# Substitutions in a minibinder against dihydrolipoamide acyltransferase

Our target is dihydrolipoamide acyltransferase from Actinomycetes: MSENVEAIRIPKTGVSVTEGAITEWLVSDGDTVEAGAPIYVLGTDKVENEIDAPVGGRIRVLVEADADEAHPVGTLIAEIIQG

Our first baseline is a minibinder of 67 residues: HLSMAERERKARLRRIIGSLRQQLALLAKYIERMIAKGRPPEPVQKTVDHQARAKAWLAQLERELAQ

Computed backbone of the complex, before any changes:
């Protein structure tokens, strides 16, 4: 049995966007999530967007939600373990 | 009297069901917040559609657990 680990990172949502905050998790650490399920809300200077799971699996949450703590684009914030 | 495999299947179903119920509670609160903030209907409807699919999946898993 092989497992795939999908890295979940702060996305680049626009040309000028260099960081974003996790304002709210819509799932909990250890949850089983489906592909396309909303997993967190991303806050940037311009917008608040819900972010969907790219794959299904068990989510491992690595960074707590804090609307006042922005993270650079590319920061690893969670993993989804398929399998 | 359940086999070991049957007990493991039911335990897995209970875990997933619990996870979905928790996710649905969080999603319900988020939908209420979007409506309260006056978000446009399109993102609200998209999230409501996700909620409906999760509820249907939960109902299916609950039926499987009962078997």
């Amino acid at each position: 049995m092989s497992e795939n680990v999908e890295a979940i990172r702060i996305p680049k949502t626009g040309v000028s966007v260099t960081e974003g905050a996790i304002t709210e998790w819509l799932v909990s650490d250890g949850d089983t999530v489906e592909a396309g399920a909303p997993i967190y809300v991303l806050g940037t200077d311009k917008v608040e967007n819900e972010i969907d799971a790219p794959v299904g699996g068990r989510i491992r949450v690595l960074v707590e939600a804090d609307a006042d703590e922005a993270h650079p684009v590319g920061t690893l914030i969670a993993e989804i373990i398929q399998g | 009297h359940l086999s070991m495999a049957e007990r493991e299947r039911k335990a897995r179903l209970r875990r997933i069901i619990g996870s979905l119920r928790q996710q649905l509670a969080l999603l319900a609160k988020y939908i209420e917040r979007m409506i309260a903030k006056g978000r446009p209907p399109e993102p609200v409807q998209k999230t409501v559609d996700h909620q409906a699919r999760a509820k249907a999946w939960l109902a299916q898993l609950e039926r499987e657990l009962a078997q």

Every structure and outcome here is a computational prediction, and none comes from an assay.

1. We begin with T to R at position 47, in the binder's second helix, where threonine hydrogen-bonds to target E50. The variant ranks lower. It cannot be placed reliably on the target, so we have no new contacts to explain why.

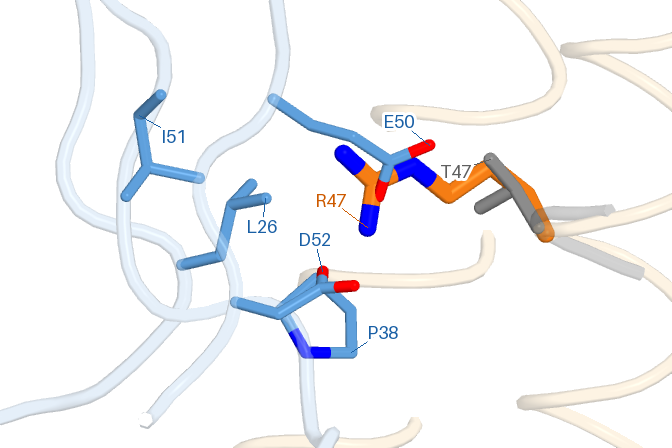
T to R at position 47, overlaid on the baseline pose, with the old side chain gray, the new one orange, and target residues including E50 and D52 blue. Only one of the repeated predictions is pictured each time, with dashes for its possible hydrogen bonds; the description keeps to bonds found in a majority of the models.

2. Next come L to M at position 27, R to M at position 33 and H to R at position 50. The leucine grazes target P38, the histidine rests against it, and the arginine pairs with target E24. The modelled interface deteriorates. No dependable pose emerges, though losing a salt bridge may contribute.

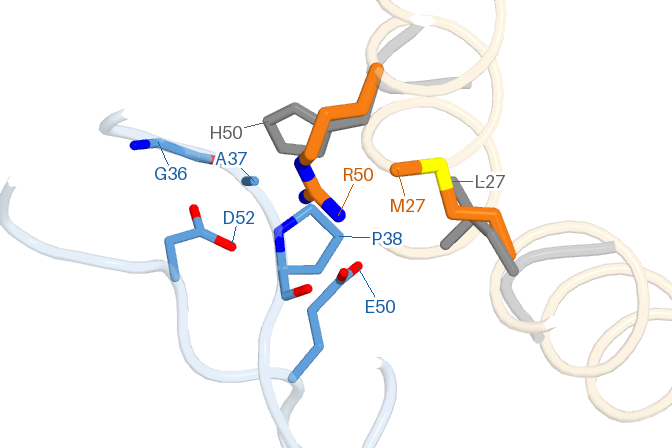
H to R at position 50 and L to M at position 27, overlaid near target P38.

3. Now take S to N at position 19, in the first helix, where serine hydrogen-bonds to target D31 and the backbone of target T32. This is predicted to impair binding. The pose is uncertain, but so close an approach may leave little room for a longer side chain.

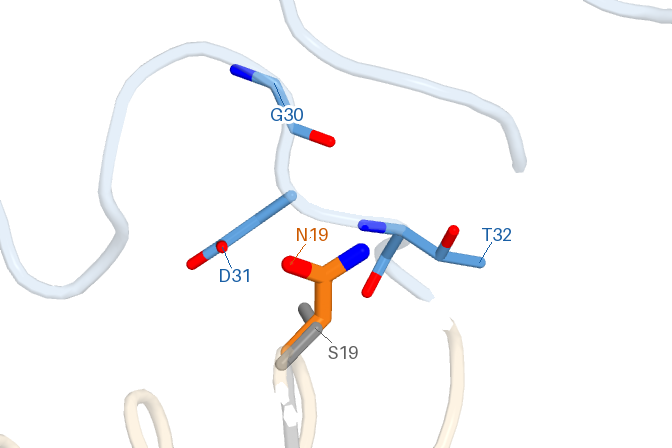
S to N at position 19, overlaid near target D31 and T32.

4. K to V at position 37 replaces a lysine that forms a salt bridge with target E48. The predicted effect is negative. Placement is unresolved, although a short, uncharged valine could not preserve that pairing.

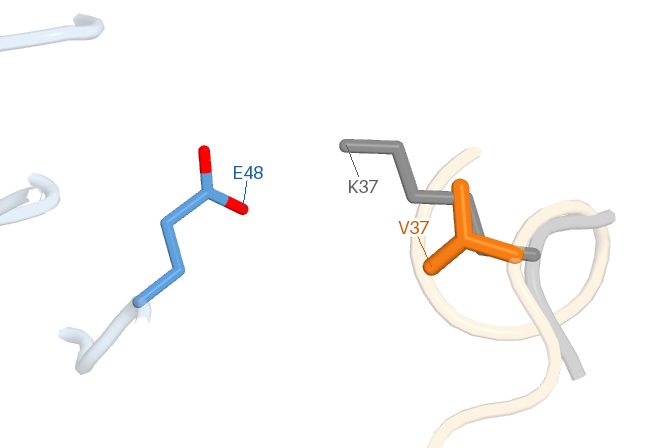
K to V at position 37, overlaid near target E48.

5. Y to L at position 30 replaces a first-helix ring lying against target L26, V41 and E50. The substitution is expected to hurt. Without a trustworthy pose, we can only suspect that leucine covers this patch less well.

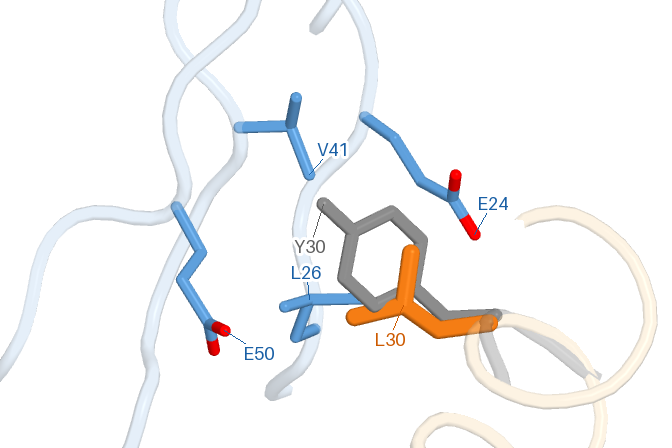
Y to L at position 30, overlaid near target L26, V41 and E50.

6. This round combines I to E at position 16, K to Q at position 37 and H to Y at position 50. The old residues meet target T32, E48 and P38, respectively. The combination ranks lower. Its pose is unclear, but making the binder more negative probably suits this acidic surface poorly.

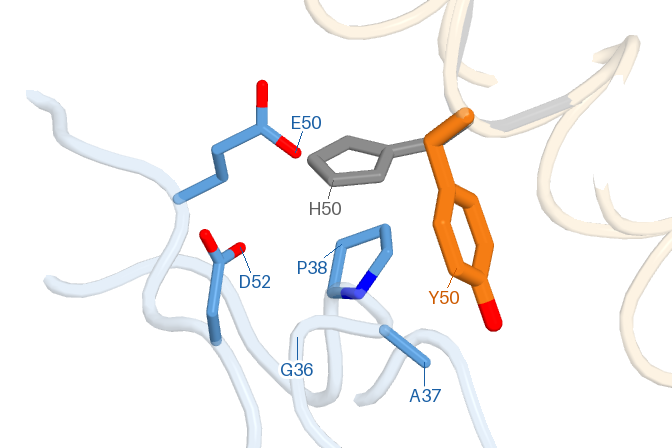
H to Y at position 50, overlaid near target A37 and P38.

7. Consider S to Y at position 19 with L to T at position 26. The serine bonds to target D31 and T32, while the leucine sits against target L26 and V27. The modelled interface deteriorates, leaving no convincing placement. Crowding at the first site or lost hydrophobic contact at the second could be responsible.

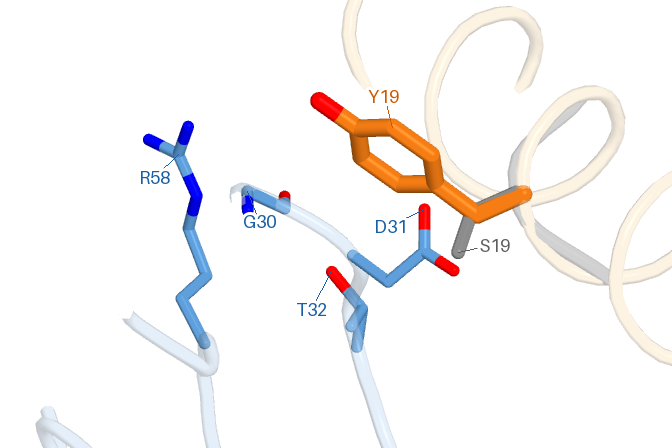
S to Y at position 19, overlaid near target D31 and T32.

8. Here we have Y to F at position 30, K to R at position 37 and H to Y at position 50. On the target, the tyrosine covers L26, V41 and E50, the lysine pairs with E48, and the histidine touches P38. The predicted effect is negative. Rings and charge are retained, and the unsettled pose offers no explanation.

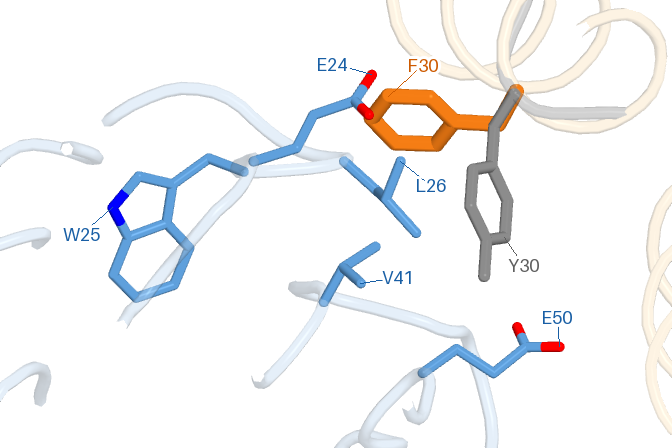
Y to F at position 30, overlaid near target V41 and E50.

9. We turn to Q to H at position 22, Y to R at position 30 and R to Y at position 33. The old residues engage target S28, the patch around target V41, and target E24, respectively. The set is predicted to impair binding. No firm pose results, but the swap may put both ring and charge beside unsuitable partners.

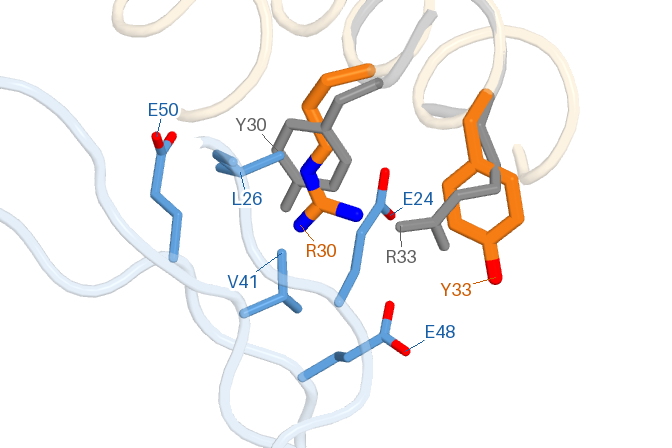
Y to R at position 30 and R to Y at position 33, overlaid near target E24 and V41.

10. L to F at position 26 comes with L to N at position 27. The first leucine contacts target L26 and V27, and the second brushes target P38. The pair ranks lower, so the starting design remains our baseline. The geometry is uncertain, though added bulk or polarity might disturb these nonpolar contacts.

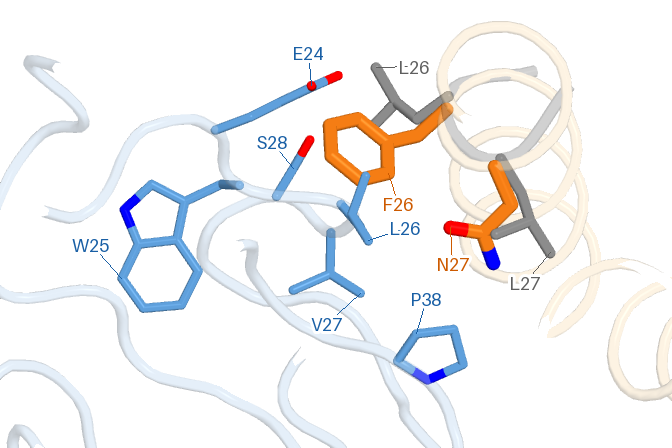
L to F at position 26 and L to N at position 27, overlaid near target V27 and P38.

11. Now take L to R at position 26, replacing the leucine against target L26 and V27. The modelled interface improves greatly, and this becomes the baseline. Arginine keeps both contacts and hydrogen-bonds to target S28 and the backbone of target V27. Its long stem seems to stand in for leucine while its tip anchors the loop. Elsewhere, target E50 gains a hydrogen bond from binder Y30 and a salt bridge from binder R39, and binder H50 reaches target A37.

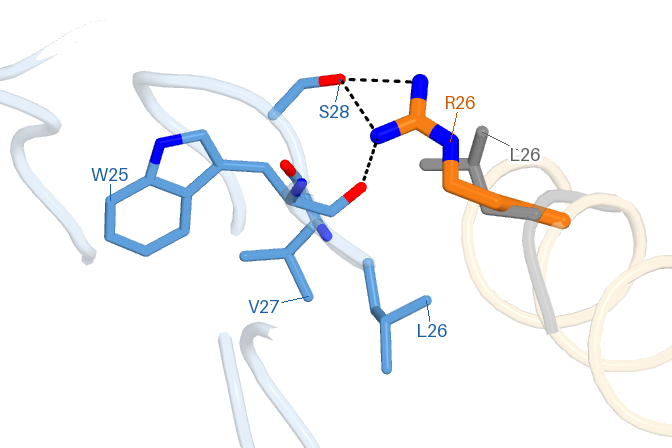
L to R at position 26, beside target L26, V27 and S28.

12. Next are Y to F at position 30 and K to Q at position 37. The tyrosine now bonds to target E50 as well as covering its patch, and the lysine pairs with target E48. The variant ranks far lower. It has no reliable pose, and losing the hydroxyl, the charge or both is a plausible cause.

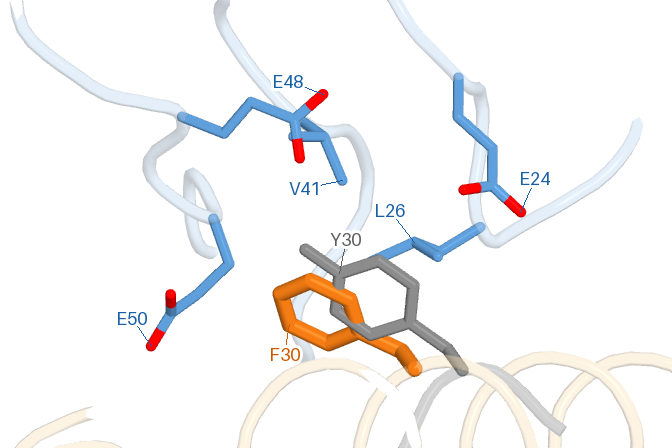
Y to F at position 30, near target V41, E48 and E50.

13. The second helix receives T to R at position 47, H to Y at position 50 and W to R at position 57. The threonine now lacks a steady partner, the histidine touches target A37 and P38, and the tryptophan leans on target E34. Together they are predicted to improve binding, and all three join the baseline. Binder R47 contacts target P38 and forms a salt bridge with target D52, Y50 extends its coverage to target G36, and R57 adds a salt bridge to its contact with target E34. Charge pairing and broader packing probably share the credit. Recall that R47 alone ranks lower in round 1, so context appears to matter.

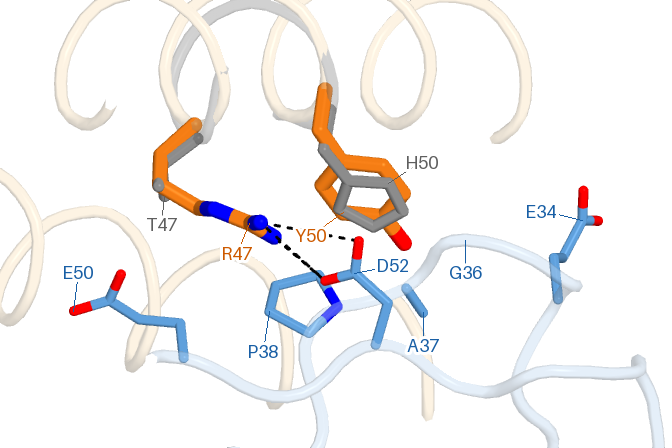
H to Y at position 50 and T to R at position 47, near target G36, P38 and D52.

14. We pair R to K at position 26 with Y to H at position 50. The arginine touches target L26 and bonds to target V27 and S28, while the tyrosine spans target G36 to P38. The modelled interface deteriorates sharply. Lysine misses the backbone bond to target V27, and histidine falls short of target G36. Either loss could matter.

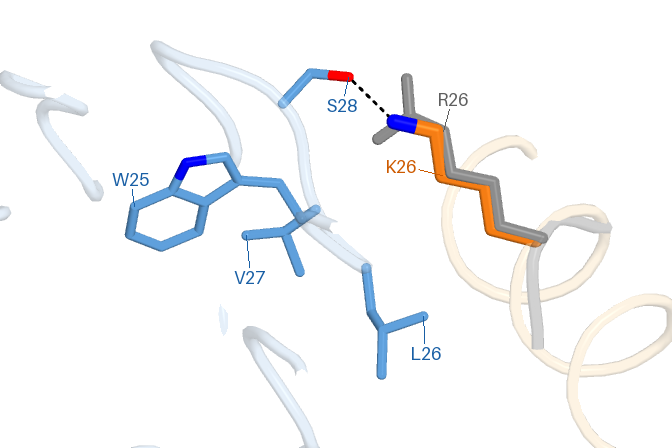
R to K at position 26, beside target L26, V27 and S28.

15. K to Q at position 37 and R to Y at position 47 replace the salt-bridge partners of target E48 and D52. The predicted effect is strongly negative. The binder shifts to a different pose, with Q37 grazing target E34 and Y47 lying against target L26 and P38, bonded to the latter's backbone. The two bridges may help set the binder's orientation.

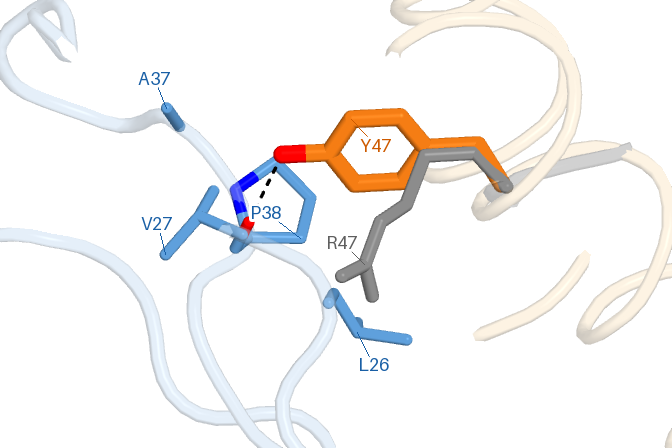
R to Y at position 47, near target L26 and P38, with the old binder overlaid on the new pose.

16. Consider Q to R at position 22 with R to L at position 26. The glutamine currently has no stable contact, while the arginine engages target L26, V27 and S28. This variant ranks higher and becomes the baseline. Binder R22 forms a salt bridge with target D31, and the restored leucine rests against target L26 and V27. Target D31 now accepts a hydrogen bond from binder Q23 instead of S19, and binder R47 moves its packing from target P38 to E50. The new bridge may secure this region well enough to make arginine at position 26 dispensable, though neither substitution is tested alone here.

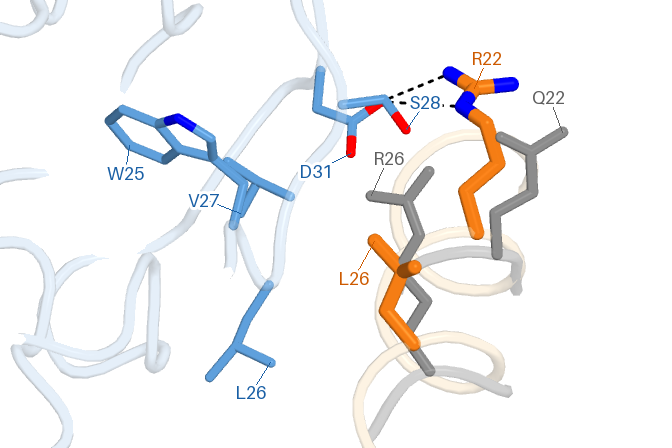
R to L at position 26 and Q to R at position 22, near target V27, S28 and D31.

17. S to R at position 19 replaces a serine tucked against target D31 and T32 and bonded to the latter's backbone. This is expected to hurt badly. No credible pose emerges, but as with asparagine and tyrosine, size may be the problem, even with an acidic neighbour.

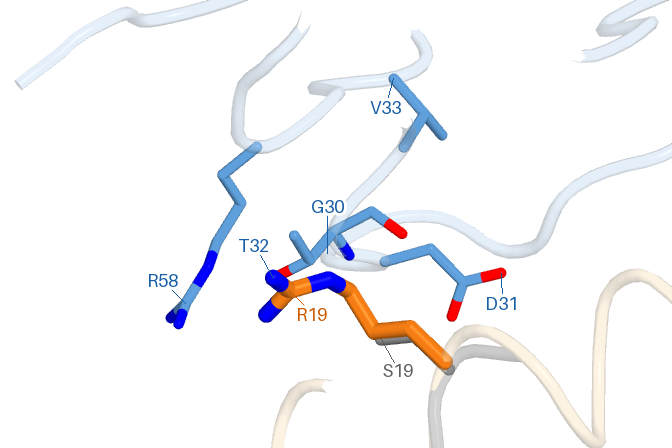
S to R at position 19, overlaid near target D31, T32 and R58.

18. This round brings R to F at position 15, M to G at position 34 and R to L at position 57. Binder R15 sits near the like charge of target R58, M34 just reaches target E50, and R57 pairs with target E34. The design ranks far lower. Its placement is doubtful, but a lost bridge or a helix loosened by glycine could outweigh any relief from repulsion.

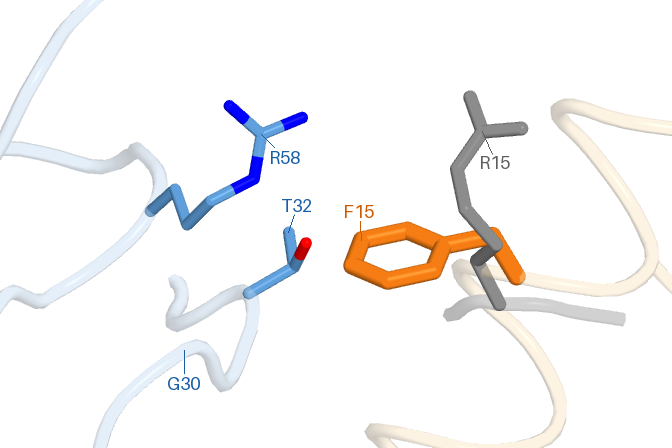
R to F at position 15, near target T32 and R58.

19. Now take S to A at position 19 with Q to M at position 23. Both old residues bond to the backbone of target T32, and the glutamine also bonds to target D31 and touches target V27. The pair is predicted to impair binding severely. The pose is unresolved, but neither replacement can donate those hydrogen bonds, which is a likely reason.

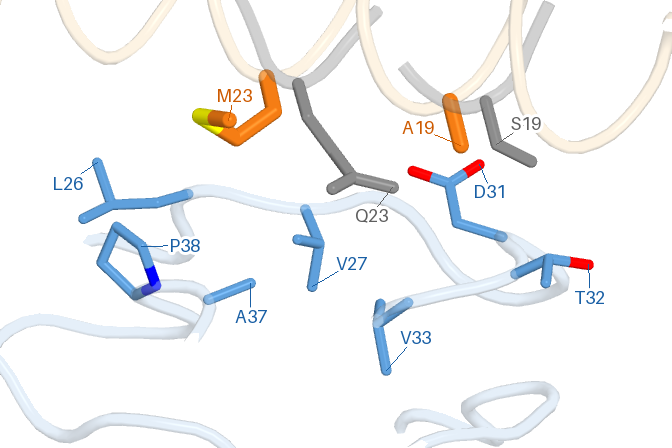
Q to M at position 23 and S to A at position 19, near target V27, D31 and T32.

The best design comes from round 16 and ranks far higher than the start: HLSMAERERKARLRRIIGSLRRQLALLAKYIERMIAKGRPPEPVQKRVDYQARAKARLAQLERELAQ

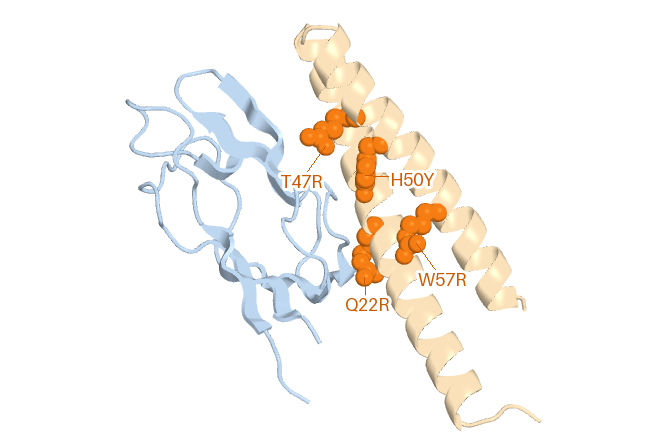
The final complex, with the target pale blue, the binder pale orange, and side chains that differ from the start as orange spheres.

So what does this target want? The predictions favor a hydrophobic centre bordered by well-placed positive charges. At the centre, binder L26 and Y30 cover target L26, V27 and V41, with the tyrosine also bonding to target E50. Arginine can serve at position 26 too. Binder Y50 lays a ring against target A37 and P38, while the small S19 and polar Q23 bond to the backbone of target T32.

Around them, binder R22, R33, K37 and R57 pair with target D31, E24, E48 and E34, respectively. Binder R39 and R47 share target E50, and R47 also reaches target D52. Many of these positions change only in combination, so their individual worth is uncertain.

The predictions argue against enlarging position 19, removing the polar groups at 19 and 23 together, replacing the tyrosine at 30, or neutralizing the lysine at 37. They favor positive charge where it has both room and an acidic partner within reach.